The binder covers a face of the ribosomal silencing factor RsfS, from Gammaproteobacteria, where strands and helices present aromatic and aliphatic side chains bordered by acidic ones. The binder is an antibody Fv. Nothing here is measured in an experiment: all structures and binding effects are computational predictions.

Target sequence: MKSIEPLNICIQALNDLKAQNLLTLDISKSSNFSDWFVIATATSDRHAKAIASNVVEELKNNNVEIIGVEGKEESEWILIDSGEVVINIMLDETRSFYDLESLWGAEMSSSISSDEI

Starting design: VH: EVQLQQPGPVLVKPGASVRMSCKASGYTIRGYDMNWVKQSHGKSLEWIGIIFFIISGAKYNQKFKGKATLTVDTSSSTAYMELNSLTSEDSAVYYCTRQDFKYAGGLRLAYWGQGTSVTVSS VL: DVVLTQTPLSLPVNIGDQASISCKSTKSLVSSRGKNLLDWYLQKPGQSPQLLIYLASNRASGVPDRFSGSGSGTDFTLKISRVEAEDLGVYYCFQTGDGITFGSGTKLEIK

Here is the predicted structure of the unmutated complex.
């Protein structure tokens, strides 16, 4: 029997409301607390709030515990911590400013190079 | 309530290294950042870098690349900064600081530790 | 690198005076969404910096309405309508528009 995965719930909820430029990072090897770090772009404050509400609702409907939600009121960066999956809904300029995916890519690249030597 | 606890003053010799801590409490740290800021006597504040707890990834001010190393220990809710090859120019107060997501855009450094004073003397 | 220049470097005042502090940037701080990425911090004597104003004109939580920020692009101003003793300290502007930079600082002190 296949089980419902928190990641699949989050991706579906993001896509249902047309979140853009979804990036899913497997952080299970470098984090003891989460398996997935998801980054998505919203086109406006209202769009970000709508996406976040849908993700929270779908996680609750599937009995996934939500540890915390940050940034809902200002909505340039909304973080949803669901334990195994951490979801980041960001406006485009905020996403470019933090550039979180490049921090991850740089560390993984360095680690792989070390192992080869 | 959010608290960032930093150690008291340290005196170190030129050429040594120092590692200082920033222990966070009053919130769930997993999805958050920690920034470090230098304040030299008689000079302005300088942003050193940012590290994110969940991904352990750091970004540095170009001026501090090679001087500062940022790390985190999520299990103890502690961020660390190490300064190497200390000189008198490194004598300063060093703050850890975290943004507040309720303020839109950029870095909104709303939560500050009390600072650690580092004195480098011969 | 963006340089933030504050004037004056020292601003002596009497309690109850109006105070005005300038911050000028070597580059425009307007984001692609039209927001001015300039903030103001206050560092009171013996304390850590505290956020006062974000995005040029918005007061942070708990900041009294005697503080107001204005300006756009490269020229920004912080005003205090009636200085109180608790307002004394060093004021810094801070930008994230191109890199991350603090201003030179302005010390507000009693005459």
């Amino acid at each position: 029997m296949k089980s419902i995965e928190p990641l699949n719930i989050c991706i579906q909820a993001l896509n249902d409301l047309k979140a853009q430029n979804l990036l899913t990072l497997d952080i299970s090897k470098s984090s003891n607390f989460s398996d997935w770090f998801v980054i998505a772009t919203a086109t406006s404050d209202r769009h970000a709030k709508a996406i976040a509400s849908n993700v929270v609702e779908e996680l609750k409907n599937n009995n996934v515990e939500i540890i915390g939600v940050e940034g809902k009121e200002e909505s340039e960066w909304i973080l949803i911590d669901s334990g195994e999956v951490v979801i980041n809904i960001m406006l485009d300029e905020t996403r470019s400013f933090y550039d979180l995916e490049s921090l991850w890519g740089a560390e993984m690249s360095s680690s792989i190079s070390s192992d080869e030597i | 309530e959010v608290q960032l606890q930093q150690p008291g003053p340290v005196l170190v010799k030129p050429g040594a290294s120092v590692r200082m801590s920033c222990k966070a409490s009053g919130y769930t740290i997993r999805g958050y950042d920690m920034n470090w800021v230098k304040q030299s006597h008689g000079k302005s504040l300088e942003w050193i870098g940012i590290i994110f707890f969940i991904i352990s990834g750091a970004k540095y001010n170009q001026k501090f690349k090679g001087k500062a190393t940022l790390t985190v220990d999520t299990s103890s809710s502690t961020a660390y900064m190490e300064l190497n090859s200390l000189t008198s120019e490194d004598s300063a107060v060093y703050y850890c600081t975290r943004q507040d997501f309720k303020y839109a855009g950029g870095l909104r450094l709303a939560y500050w530790g009390q600072g650690t004073s580092v004195t480098v003397s011969s | 690198d963006v340089v933030l220049t504050q004037t004056p470097l020292s601003l002596p005042v009497n309690i109850g005076d109006q105070a005005s502090i300038s911050c000028k940037s070597t580059k425009s701080l307007v984001s692609s969404r039209g927001k001015n990425l300039l903030d103001w911090y206050l560092q009171k004597p013996g304390q850590s910096p505290q956020l006062l104003i974000y995005l040029a004109s918005n007061r942070a939580s708990g900041v009294p309405d005697r503080f107001s920020g204005s300006g756009s692009g490269t020229d920004f101003t912080l005003k205090i309508s009636r200085v109180e003793a608790e307002d004394l300290g060093v004021y810094y502007c801070f930008q994230t528009g191109d890199g991350i930079t603090f201003g030179s600082g302005t010390k507000l002190e009693i005459k």

Numbering is sequential along each chain. Binder residues carry VH or VL, and unprefixed residues belong to the target. Each step modifies the current lead, initially the starting design, and is compared with it.

## Step 1: VL 32

What does VL S32→G do in CDR-L1?

Prediction: Computed binding stays about level, and the lead is unchanged. Serine hydrogen-bonds to E93 through both side chain and backbone. Glycine keeps the backbone bond, suggesting that the hydroxyl adds little.

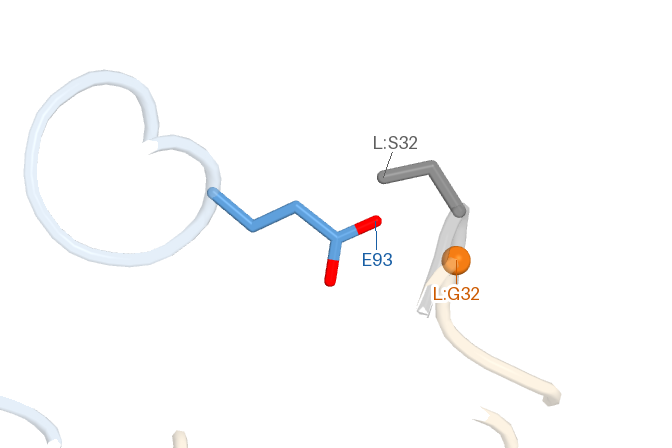
VL S32→G beside E93, with the old side chain gray, the new one orange and target residues blue. Each close-up shows one of several predicted models, with close polar atoms joined by dashes; a bond that most other predictions lack is treated as absent in the text.

## Step 2: VH 52

How does VH F52→L fare in CDR-H2?

Prediction: It underperforms in silico and is dropped. Phenylalanine rests against W77, Y98 and L100. Leucine touches L100 and L103 but leaves both aromatics, and the VL K35 salt bridge to E76 disappears. Hydrophobicity alone seems insufficient without the broad ring.

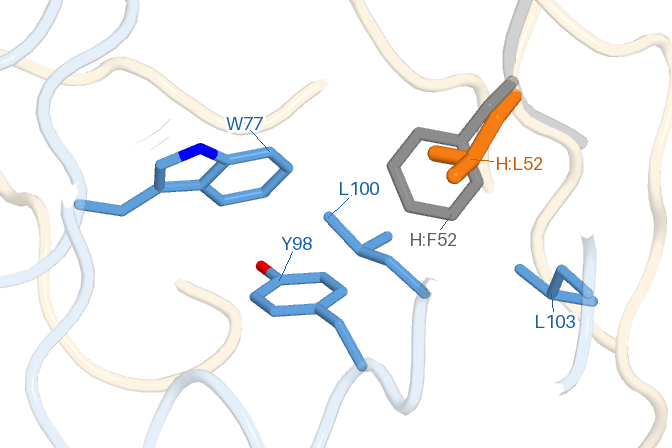
VH F52→L with W77, Y98, L100 and L103.

## Step 3: VH 52, 59, 101 and 106

What follows from VH F52→V and K59→W in CDR-H2, plus VH F101→I and G106→M in CDR-H3?

Prediction: Computed binding goes down sharply, and the set is discarded. The variant cannot be placed reliably, so its contacts are unknown. It removes two rings that lie against W77 and adds bulk at two other sites, but no single replacement can be blamed.

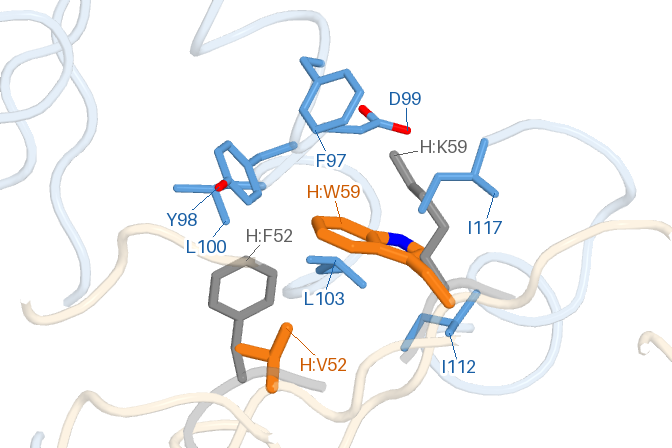
VH K59→W and F52→V near F97, Y98, D99, L100 and L103.

## Step 4: VH 107

Does VH L107→I, in CDR-H3, make a difference?

Prediction: The two are roughly equal by the score, so leucine stays. Both isomers pack against F97 and Y98, which apparently tolerate the shifted branch.

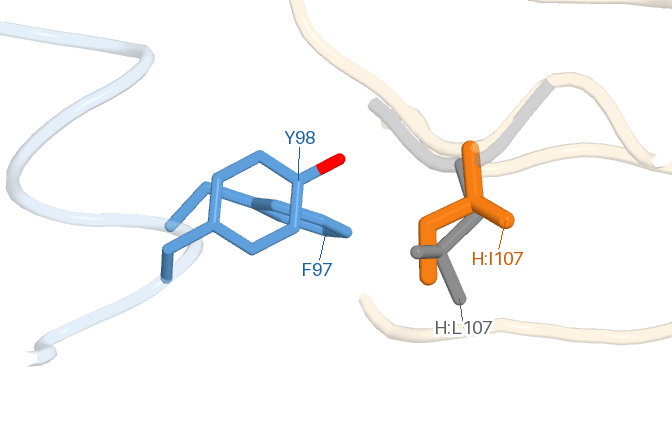
VH L107→I against F97 and Y98.

## Step 5: VH 32

What happens with VH Y32→I in CDR-H1?

Prediction: The replacement is predicted to stabilize the complex and joins the current lead. Tyrosine touches and hydrogen-bonds to E70, whereas isoleucine turns to nonpolar W77 and L79. VH I29 also gains G68 and E70, and VH I55 reaches L100. Better packing across these loops may outweigh the lost hydrogen bond.

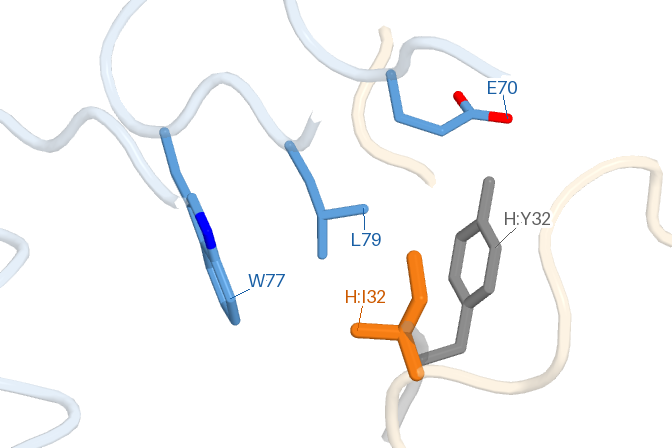
VH Y32→I with E70, W77 and L79.

## Step 6: VH 52

How does the complex respond to VH F52→D?

Prediction: Computed binding goes down steeply, and phenylalanine is retained. Its contacts with W77, Y98, L100 and now L103 give way to one with W104, and VH I55 leaves L100. A short, charged side chain probably fills this hydrophobic patch poorly and is costly to strip of water.

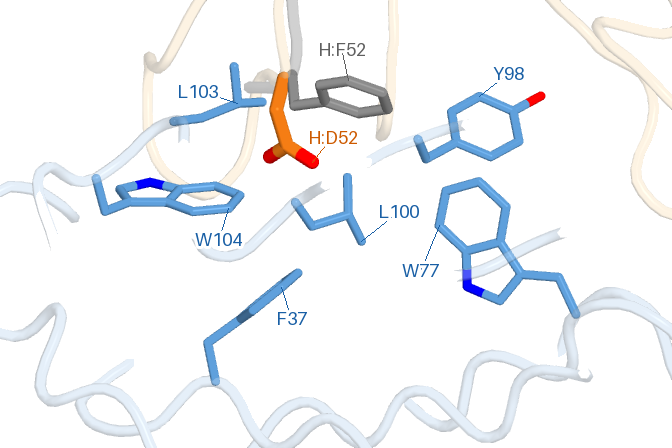
VH F52→D among F37, W77, Y98, L100, L103 and W104.

## Step 7: VH 107

Where does VH L107→F leave the design?

Prediction: It is inferior by the score and is set aside. Both residues contact F97 and Y98, so the contacts do not explain the result. Since isoleucine is tolerated, the ring's size or shape may be responsible.

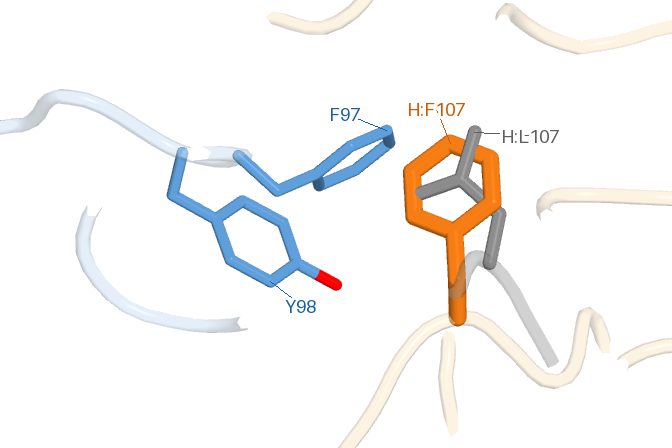
VH L107→F beside F97 and Y98.

## Step 8: VL 32

What comes of VL S32→Q?

Prediction: Computed binding hardly moves, so serine remains. Glutamine keeps the backbone bond to E93 and leans against that residue. Elsewhere, the VH G106 backbone bonds to K72 and VL R33 pairs with E74, without evident benefit. Serine, glycine and glutamine all share the E93 backbone bond, so the side chain seems secondary.

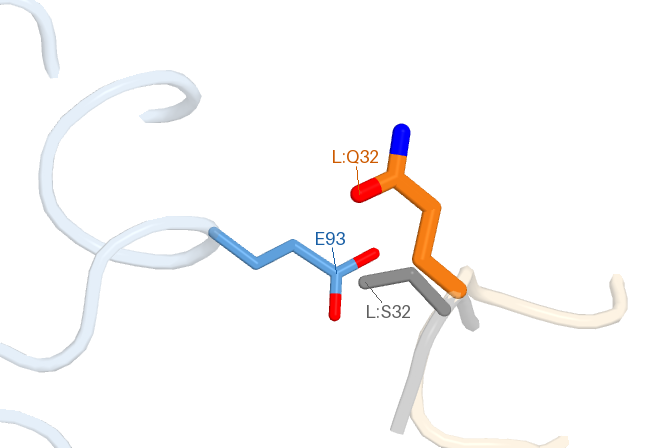
VL S32→Q next to E93.

## Step 9: VH 32, 54, 101 and 102

How do VH I32→R, I54→G, F101→Y and K102→Q, spanning all three VH CDRs, act together?

Prediction: They underperform badly in silico and are not kept. VH R32 forms a salt bridge with E70 but leaves W77. VH G54 gives up packing on F37 and V86, VH Y101 keeps W77 but loses E70 and G71, and VH Q102 remains marginal. The binder shifts, breaking the VH R30 bond to S34. New charge pairing apparently cannot offset these losses, though individual effects are unresolved.

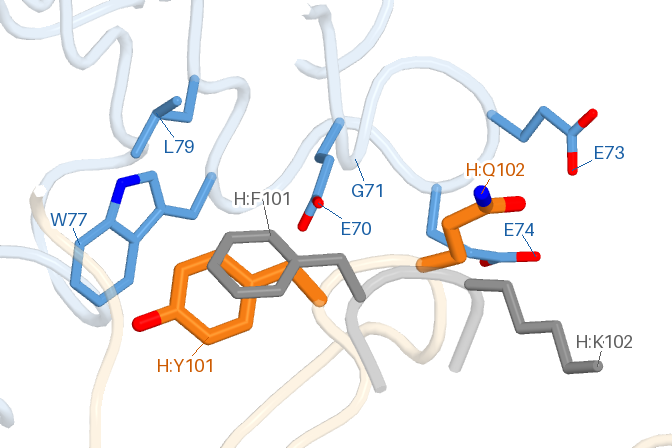
VH F101→Y and K102→Q near E70, G71, E73, E74, W77 and L79.

## Step 10: VH 32, 56, 59 and 104

What is the effect of combining VH I32→L, S56→F, K59→S and A104→S, also across the three VH CDRs?

Prediction: The set is predicted to destabilize the complex strongly, and the lead stands. VH L32 preserves the W77 and L79 contacts, VH F56 reaches S30, and VH S104 touches E76 as well as E74. Shortening VH K59, however, removes its packing on L103, and the binder shifts. Either may matter, but the cause is not isolated.

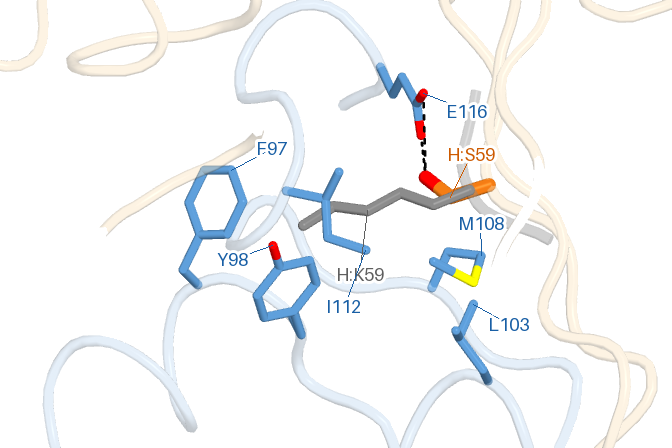
VH K59→S with F97, Y98, L103, M108 and I112.

## Step 11: VH 33

What does VH D33→P do in CDR-H1?

Prediction: Computed binding goes up, and proline is carried forward. Aspartate has no consistent partner, while proline packs against W77. Neighboring VH I32 leaves W77 and L79, and VH I29 gains D81. Proline plausibly helps by covering the indole, stiffening the loop and removing a negative charge near an acidic surface.

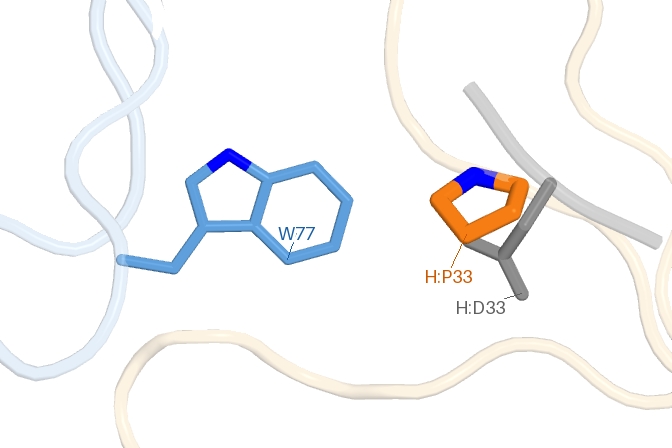
VH D33→P against W77.

## Step 12: VH 33, 99, 100 and 106

How does VH P33→G fare alongside Q99→R, D100→N and G106→F in VH CDR-H3?

Prediction: The combination is inferior by the score and is dropped. VH G33 loses W77, although VH R99 reaches that ring and keeps the hydrogen bond to Y98. VH N100, like the aspartate, has no stable contact. VH F106 gains E93, T94 and F97, while VL R33 loses a salt bridge to E76. Losing proline could be costly, but the other replacements cloud that inference.

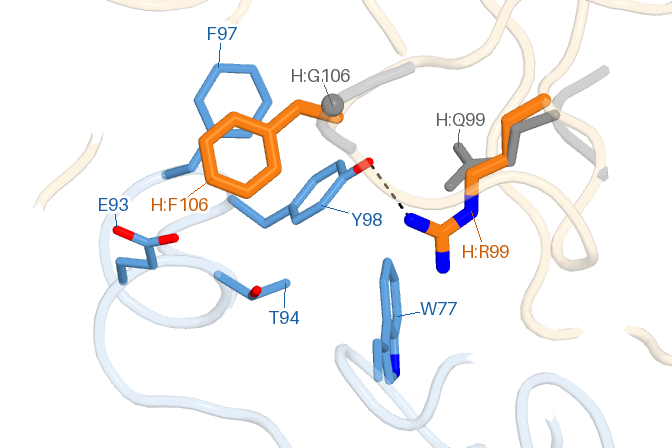
VH G106→F and Q99→R with W77, E93, T94, F97 and Y98.

## Step 13: VH 29

What changes with VH I29→S in CDR-H1?

Prediction: It performs about as well in silico, and the lead keeps isoleucine. That side chain touches G68, V69, E70, L79 and D81, whereas serine touches only E70. The extra contacts apparently contribute little.

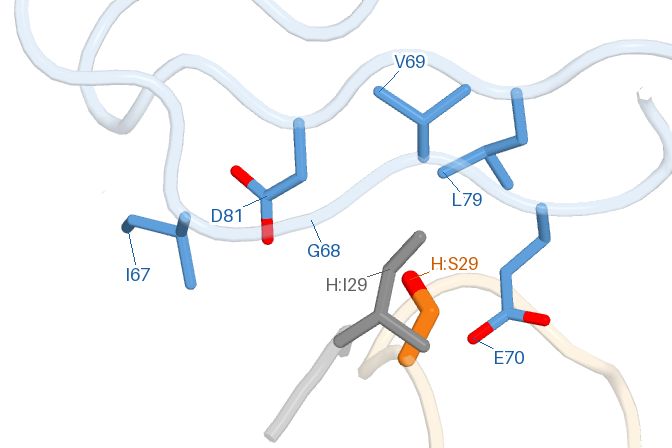
VH I29→S beside I67, G68, V69, E70, L79 and D81.

## Step 14: VH 31

What does the model make of VH G31→K, also in CDR-H1?

Prediction: Computed binding goes down a long way, so glycine stays. Glycine only grazes L79. Lysine presses against E70, L79 and D81 without forming a salt bridge, while VH I29 loses D81 and VL R33 loses its pairing with E76. The loop may need glycine's small size or backbone freedom.

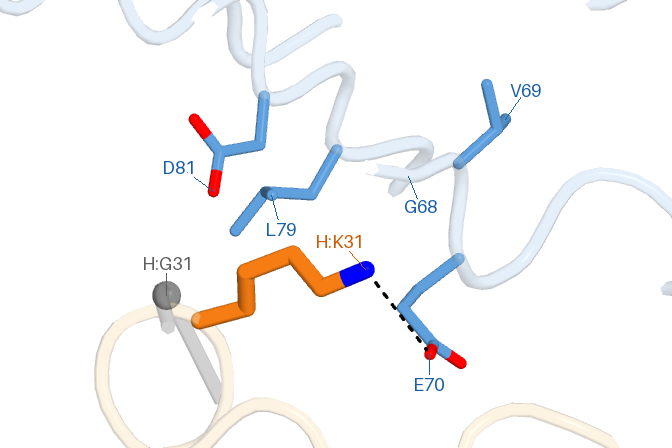
VH G31→K near G68, V69, E70, L79 and D81.

## Step 15: VH 27, 29 and 106, and VL 98

What results from VH Y27→H, I29→S and G106→L, together with VL D98→E in CDR-L3?

Prediction: This variant outperforms the current lead in silico, and all four replacements are kept. VH 27 and VL 98 lack stable target contacts before and after, and VH S29 again retains only E70. Where glycine merely brushes Y98, VH L106 packs against T94 and F97. The VH L107 backbone gains a hydrogen bond to Y98, while VL S32 loses its backbone bond to E93. Leucine's packing is a plausible contributor, but it is never tested alone, and similar contacts appear in the unfavorable set of step 12.

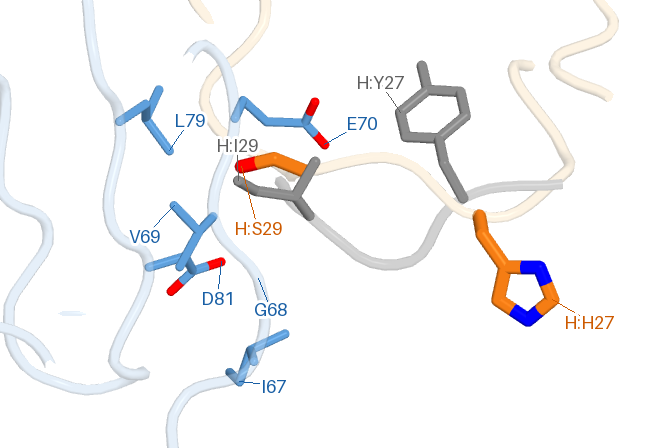
VH I29→S and Y27→H near I67, G68, V69, E70, L79 and D81.

## What this target wants

The best design overall combines steps 5, 11 and 15. It is far superior to the start by the score, with a confidently modelled interface.

Final design: VH: EVQLQQPGPVLVKPGASVRMSCKASGHTSRGIPMNWVKQSHGKSLEWIGIIFFIISGAKYNQKFKGKATLTVDTSSSTAYMELNSLTSEDSAVYYCTRQDFKYAGLLRLAYWGQGTSVTVSS VL: DVVLTQTPLSLPVNIGDQASISCKSTKSLVSSRGKNLLDWYLQKPGQSPQLLIYLASNRASGVPDRFSGSGSGTDFTLKISRVEAEDLGVYYCFQTGEGITFGSGTKLEIK

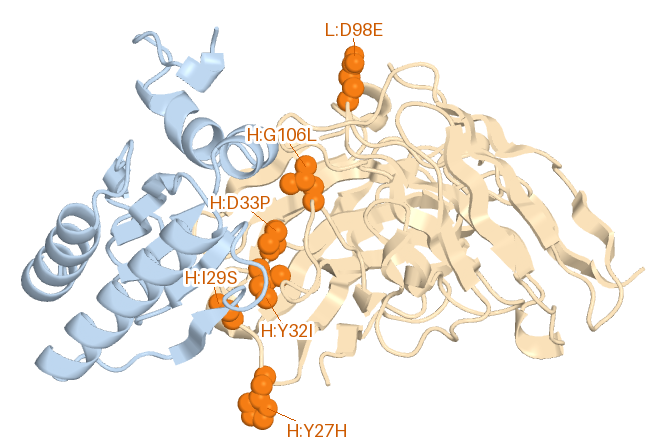
The whole final complex, with the target pale blue, the binder pale orange and side chains that differ from the start as orange spheres.

The predictions favor well-fitted nonpolar packing at the center. That means phenylalanine at VH 52 against Y98, L100 and L103, proline at VH 33 on W77, and leucine or isoleucine at VH 107 against F97 and Y98. At VH 32, isoleucine is preferred to tyrosine, although it ends up beside E70. VH F101 on W77, VH I54 and I55 on F37, and VH L106 on T94 and F97 extend the packing, though none is tested singly.

Around the acidic rim, the final model pairs VH R30 with D81, VH K59 with D99, VL R33 with D45 and VL K35 with E76, but their separate contributions are unknown. VH 29 and VL 32 tolerate the alternatives tried.

The predictions argue against a smaller or acidic side chain at VH 52, phenylalanine at VH 107, and lysine in place of VH G31, even with acidic residues close by.